# Shaping a minibinder against a PqqD family protein

The target is a PqqD family protein, or possibly one domain of it. Its binding site combines helices bearing hydrophobic and polar side chains with two acidic loops.

Target sequence: MGKVVDITDKLKFEENPALVINGKKYEVNADATTMIEVMGELGDAEDDVTPGTISKLCKLIFTDKAQKDLAKLHLKFDDYTVVVQEAISLISGTDGEEESGE

The starting binder has 91 residues: DSELERKAEELKQRFKNAGDDIEALREILNELQDLLKKAELDDRSRRILEQIIQEVSREIRKLKRGEDASFIYYAIKFNFYFLIQALRKSQ

All structures here are computed, and each change in binding comes from a model's assessment of the interface, with nothing measured. Swaps are always in the binder. Each variant is built on and compared with the template, the best design so far.

## E67→N and F71→L

F71 nestles among target M35, V38, M39, I88, I91 and S92, while E67 has no steady contact. What happens with leucine at 71 and asparagine at 67?

Predicted affinity decreases. L71 misses target V38 and I88, suggesting that it underfills this hydrophobic patch.

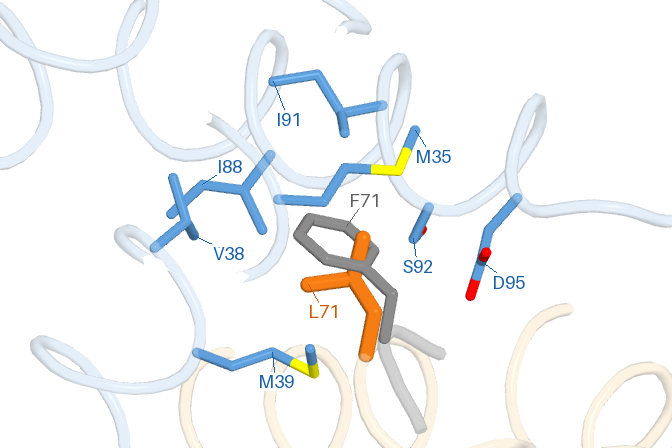
F71→L beside target M35, V38, M39, I88, I91 and S92, with the old side chain gray, the new one orange and the target's residues blue. Here and below, any dashes link polar atoms that lie close in one sampled model; some don't hold up in repeat predictions, and the text doesn't count them.

## Y74→D and K77→A

Y74 lies against target M39, L42 and G43, and K77 pairs with target E46. How do aspartate and alanine compare?

The pair is disfavored by the calculation. D74 keeps only L42 and A77 loses the salt bridge; either loss could matter.

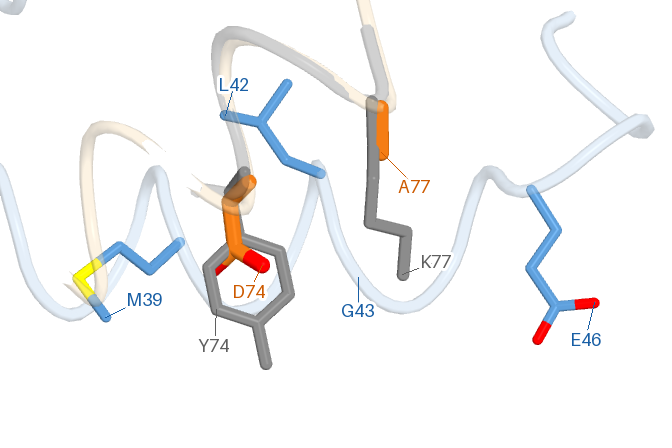
Y74→D and K77→A near target M39, L42, G43 and E46.

## R58→L, F71→Y and F82→S

R58 contacts target G93 and E97, F71 fills its hydrophobic patch, and F82 rests on target T81 and Q85. What comes of changing all three?

The ranking is about level, so the template stays. Y71 retains most of the packing and hydrogen-bonds to the backbone of target I88. L58 and S82 only graze the target, but new polar contacts elsewhere may compensate.

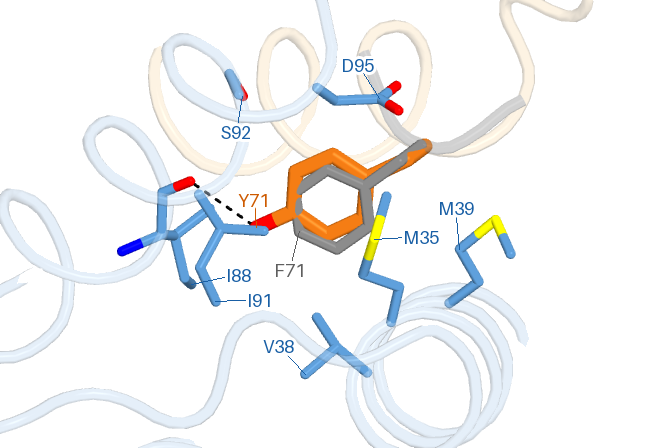
F71→Y among target M35, V38, M39, I88, I91 and S92.

## R65→W, Y74→R and Y81→H

R65 pairs with target E99, Y74 covers target M39, L42 and G43, and Y81 meets target D47 and V49. How do these replacements fare?

Predicted affinity falls sharply. The model cannot place this binder reliably, so no contacts are available to explain the fall.

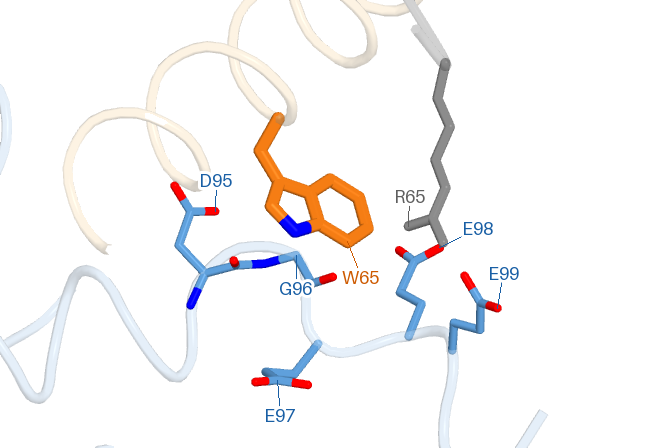
R65→W, laid onto the template's pose, near target D95 to E99.

## K12→H, R58→Q and K89→N

K12 and R58 form salt bridges with target D47 and E97, respectively, and K89 skims target D78. What if all three give up their charge?

The variant ranks lower. Q58 hydrogen-bonds to the backbone of target G93, but H12 and N89 find no steady partner. Losing positive charge beside acidic loops is a plausible cost.

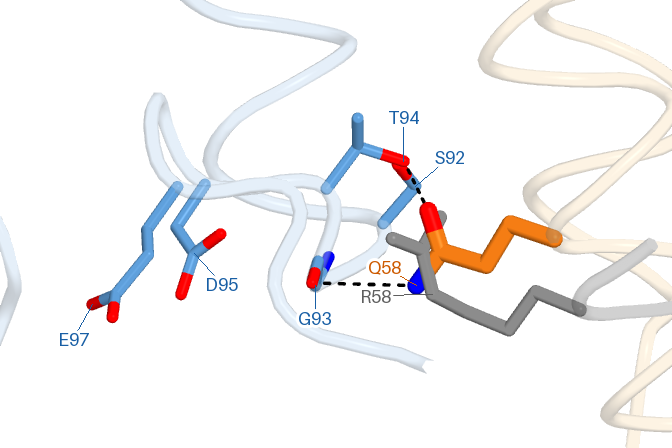
R58→Q near target S92, G93, D95 and E97.

## Q51→F, Y81→T and F82→I

Q51 touches target S89, Y81 meets target D47 and V49, and F82 lies on target T81 and Q85. What follows from adding one ring and removing two?

Predicted affinity increases, and this becomes the template. F51 spreads over target Q85, E86 and S89, and I82 adds target V49. Binder T81 fits along the target's E46–V49 loop, bonding to the E46 backbone. Smaller, branched side chains may seat this loop better, though no swap is isolated.

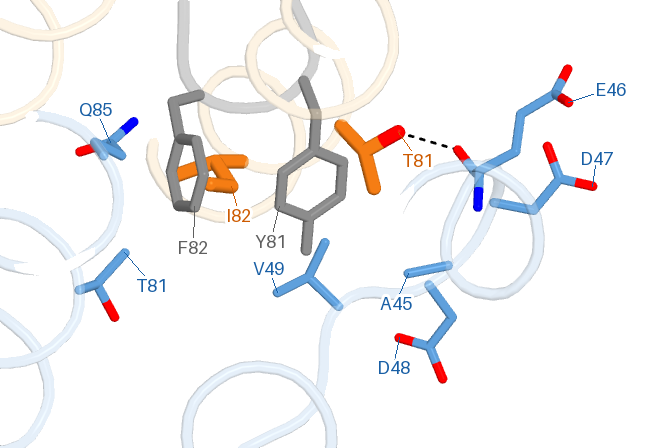
Y81→T and F82→I beside target A45 to V49, T81 and Q85.

## F80→L and T81→G

F80 has no steady target contact, whereas binder T81 lines the E46–V49 loop. What do leucine and glycine do here?

They are predicted to impair binding severely. Neither holds the target. Glycine forfeits the loop contacts and may loosen the helix, although L80 could also disturb the binder's fold.

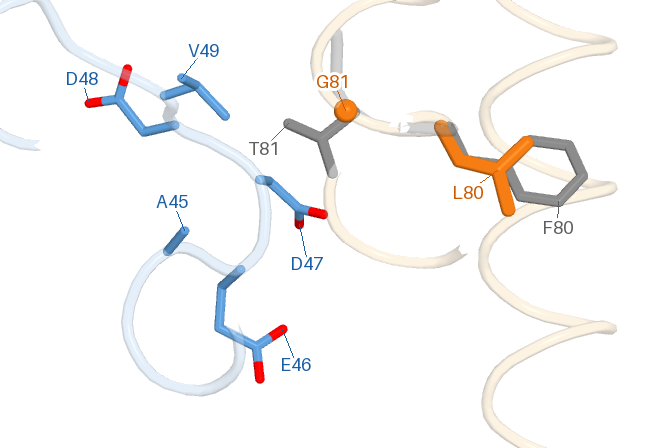
T81→G and F80→L near target A45 to V49.

## S57→N, R58→Y and T81→N

S57 brushes target E102, R58 now engages target S92 and E99, and binder T81 holds the E46–V49 loop. How does a different set of polar groups perform?

Predicted affinity falls. N57 has no steady contact, and Y58 bonds to target E97. N81 bonds to the loop's backbone but packs only against D47, so new hydrogen bonds may not repay the lost packing and salt bridge.

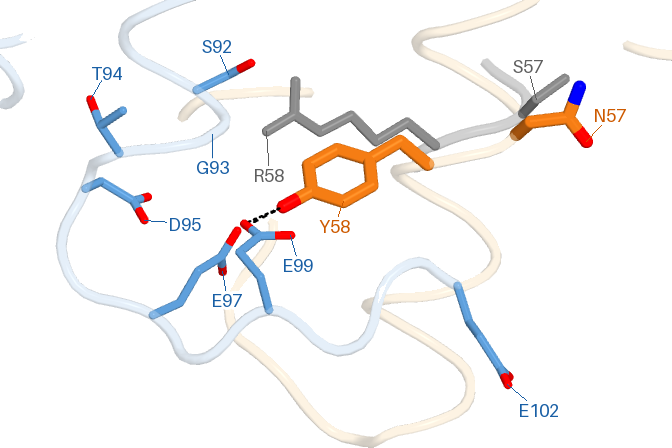
R58→Y and S57→N near target S92, E97, E99 and E102.

## F51→L, S57→T and Q85→G

F51 covers target Q85, E86 and S89, S57 grazes target E102, and binder Q85 packs against and bonds to target V49. How much do these swaps matter?

Predicted affinity is essentially unchanged, and the template stays. L51 keeps only target Q85, while T57 and G85 make no steady contact. The contacts that go appear dispensable here.

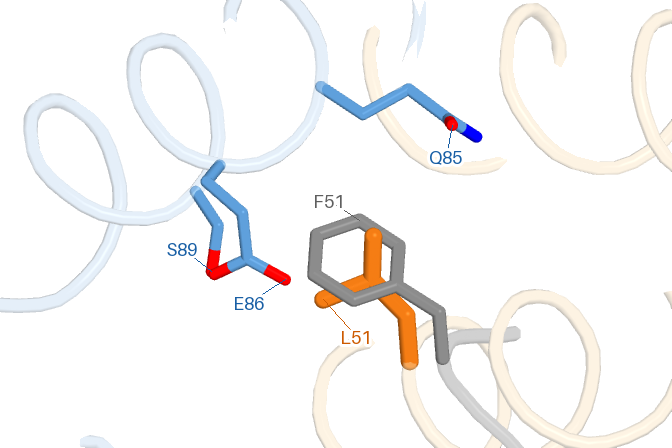
F51→L beside target Q85, E86 and S89.

## T81→N and Q85→N

Binder T81 and Q85 both hydrogen-bond to the backbone of the target's E46–V49 loop. What about two asparagines?

The calculation strongly disfavors them. N81 bonds to target A45 and packs only against V49, which N85 hardly reaches. Binder K12 also loses its bond to target E46. Since glycine was tolerated at 85, position 81 is the likelier cause.

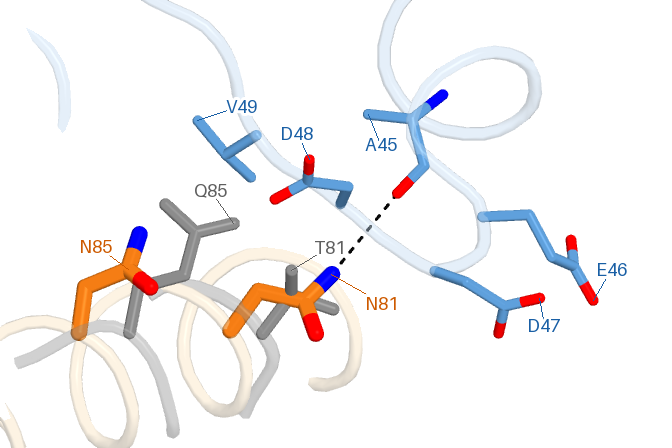
T81→N and Q85→N beside target A45 to V49.

## R61→S, A75→M and Q85→D

R61 pairs with target E99, A75 lightly touches target L42 and I88, and binder Q85 holds target V49. Where does this combination land?

It ranks far lower. M75 gains packing against target I88 and S89, but S61 loses the salt bridge and D85 lets go of V49. A more negative binder probably suits this acidic site poorly, and methionine may crowd the interface.

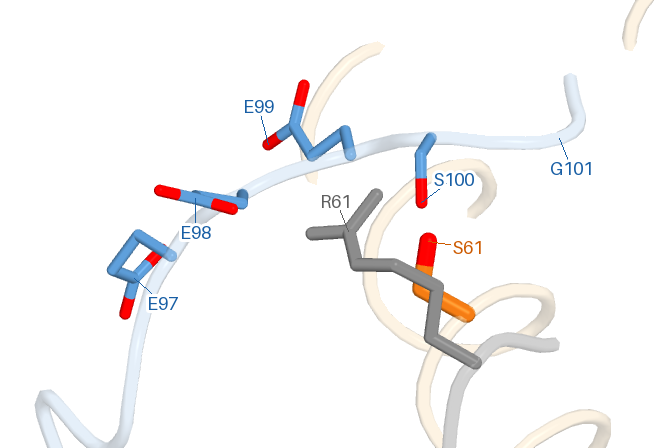
R61→S near target E97, E98 and E99.

## K12→Q, E55→H and F78→Y

K12 engages target E46 and D47, E55 skims target S89 and S92, and F78 sits among target L42, V49, L57 and I88. What is the effect of these swaps?

Predicted affinity decreases steeply. Q12 loses both partners, and H55 remains peripheral. Y78 bonds to the backbone of target T81 but no longer reaches L57. Its hydroxyl may suit the hydrophobic pocket poorly, or the loss at 12 may dominate.

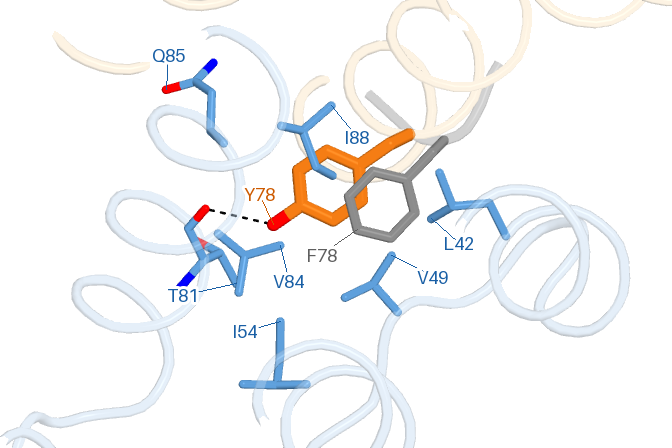
F78→Y among target L42, V49, I54, T81, V84, Q85 and I88.

## I48→T and E55→L

I48 just reaches target Q85, and E55 only brushes target S89 and S92. What happens when these marginal positions change?

The pair is predicted to improve binding and is carried forward. Both contacts stay faint, so they do not explain the gain. Binder Q54 and R58 now bond to target S89, and removing a negative charge may help.

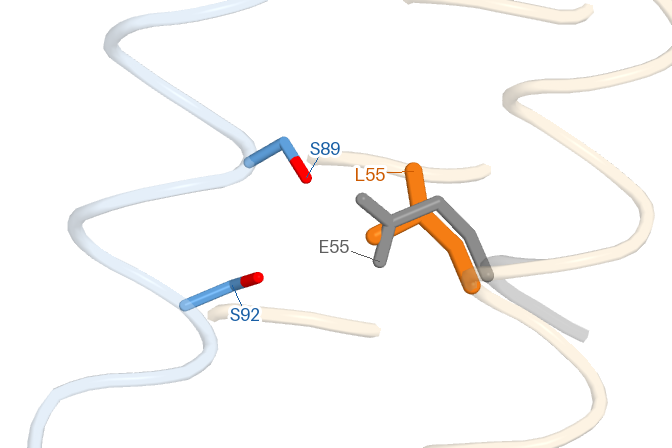
E55→L near target S89 and S92.

## Q33→R, R44→F and K77→Q

Q33 has no steady partner, R44 grazes target D78, T81, V82 and Q85, and K77 pairs with target E46. How does this redistribution of charge fare?

Predicted affinity rises, giving a new template. R33 forms a salt bridge with target E98 and bonds to the E99 backbone. F44 settles on target D78, T81 and V82, and Q77 rests against E46. The new loop contacts and firmer packing may both contribute.

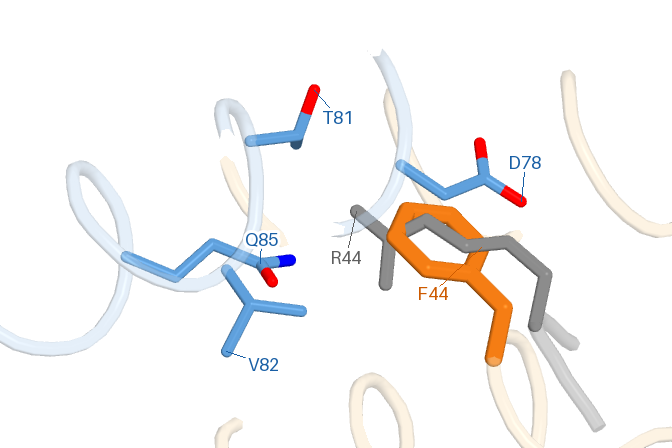
R44→F beside target D78, T81, V82 and Q85.

## R33→N, L55→V and Y74→E

R33 holds target E98 and E99, L55 now leans on target S89, and Y74 covers target M39, L42 and G43. What do shorter side chains bring?

This variant is disfavored by the calculation. N33 and V55 lose contact, and several bonds to the target's G93–E99 loop disappear. E74, like D74 earlier, keeps only L42, suggesting that an acid cannot replace the ring.

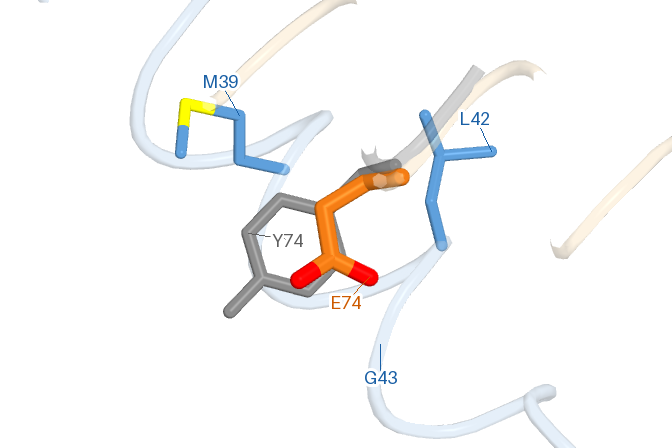
Y74→E near target M39, L42 and G43.

## K64→E, I76→V and Q77→R

K64 skims target E99, I76 has no steady contact, and Q77 rests against target E46. How does this trio compare?

It ranks lower, although R77 forms a salt bridge with E46. Neither E64 nor V76 holds the target, and binder K12 switches from target D47 to E46. Placing E64 near the acidic loop may outweigh the new pairing.

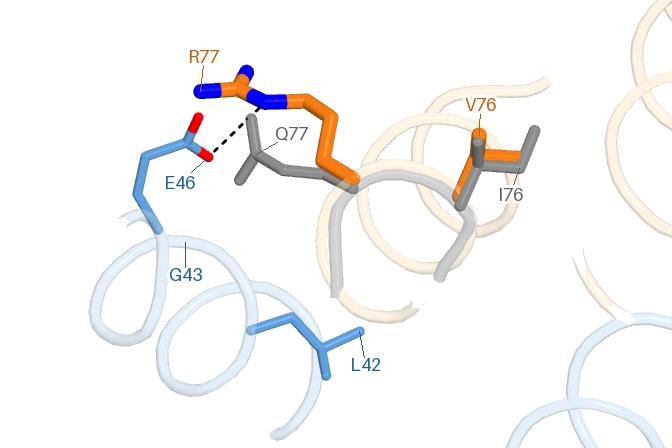
Q77→R and I76→V near target L42, G43 and E46.

## D1→S, F44→R and T81→F

D1 has no steady contact, F44 covers target D78, T81 and V82, and binder T81 lines the E46–V49 loop. What results from these three swaps?

Predicted affinity falls a long way. S1 stays unengaged, and R44 keeps V82 and bonds to target Q85. F81 loses D48 and the bond to the E46 backbone, consistent with a loop that fits threonine better than a ring.

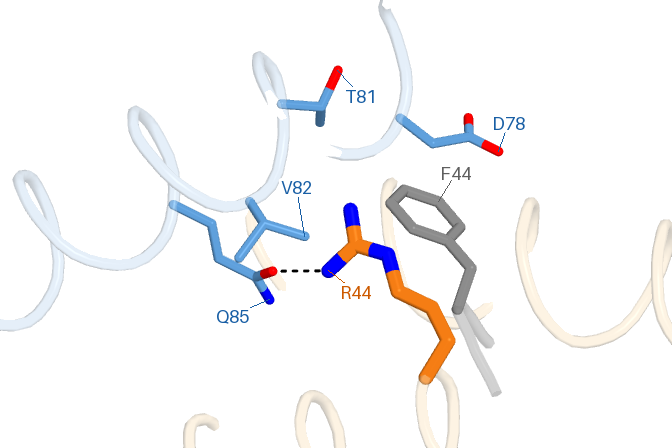
F44→R beside target D78, T81, V82 and Q85.

## The resulting design

The best design carries Q33→R, R44→F, I48→T, Q51→F, E55→L, K77→Q, Y81→T and F82→I. It ranks far above the start, with a confidently predicted interface.

Final sequence: DSELERKAEELKQRFKNAGDDIEALREILNELRDLLKKAELDDFSRRTLEFIIQLVSREIRKLKRGEDASFIYYAIQFNFTILIQALRKSQ

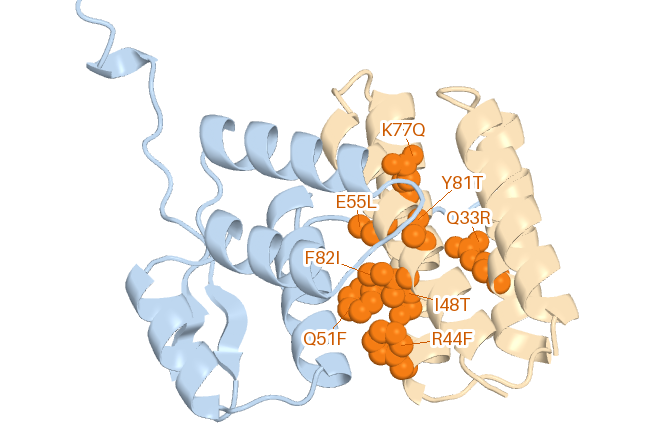
The final complex, with the target pale blue, the binder pale orange and side chains that differ from the start as orange spheres.

## What this target wants

The predictions favor an aromatic core, though swaps made in groups leave individual contributions uncertain. Binder position 71 suits phenylalanine, or perhaps tyrosine, against the patch around target M35 and I88. Binder Y74 covers target M39 and L42, and binder F78 fills the pocket by target V49 and L57. At the edge, binder F44 adds packing on target V82.

Along the target's E46–V49 loop, the favored arrangement is threonine at binder position 81, with I82 and K12 nearby. Binder arginines at 33, 58 and 61 suit the region from target S89 to E99. Positions 51 and 85 appear more forgiving.

The calculations argue against glycine, asparagine or a ring at binder position 81, acids at 74, and stripping positive charge or adding negative charge near the acidic loops. An extra hydrogen bond or salt bridge does not guarantee higher predicted affinity when other contacts are lost along the way.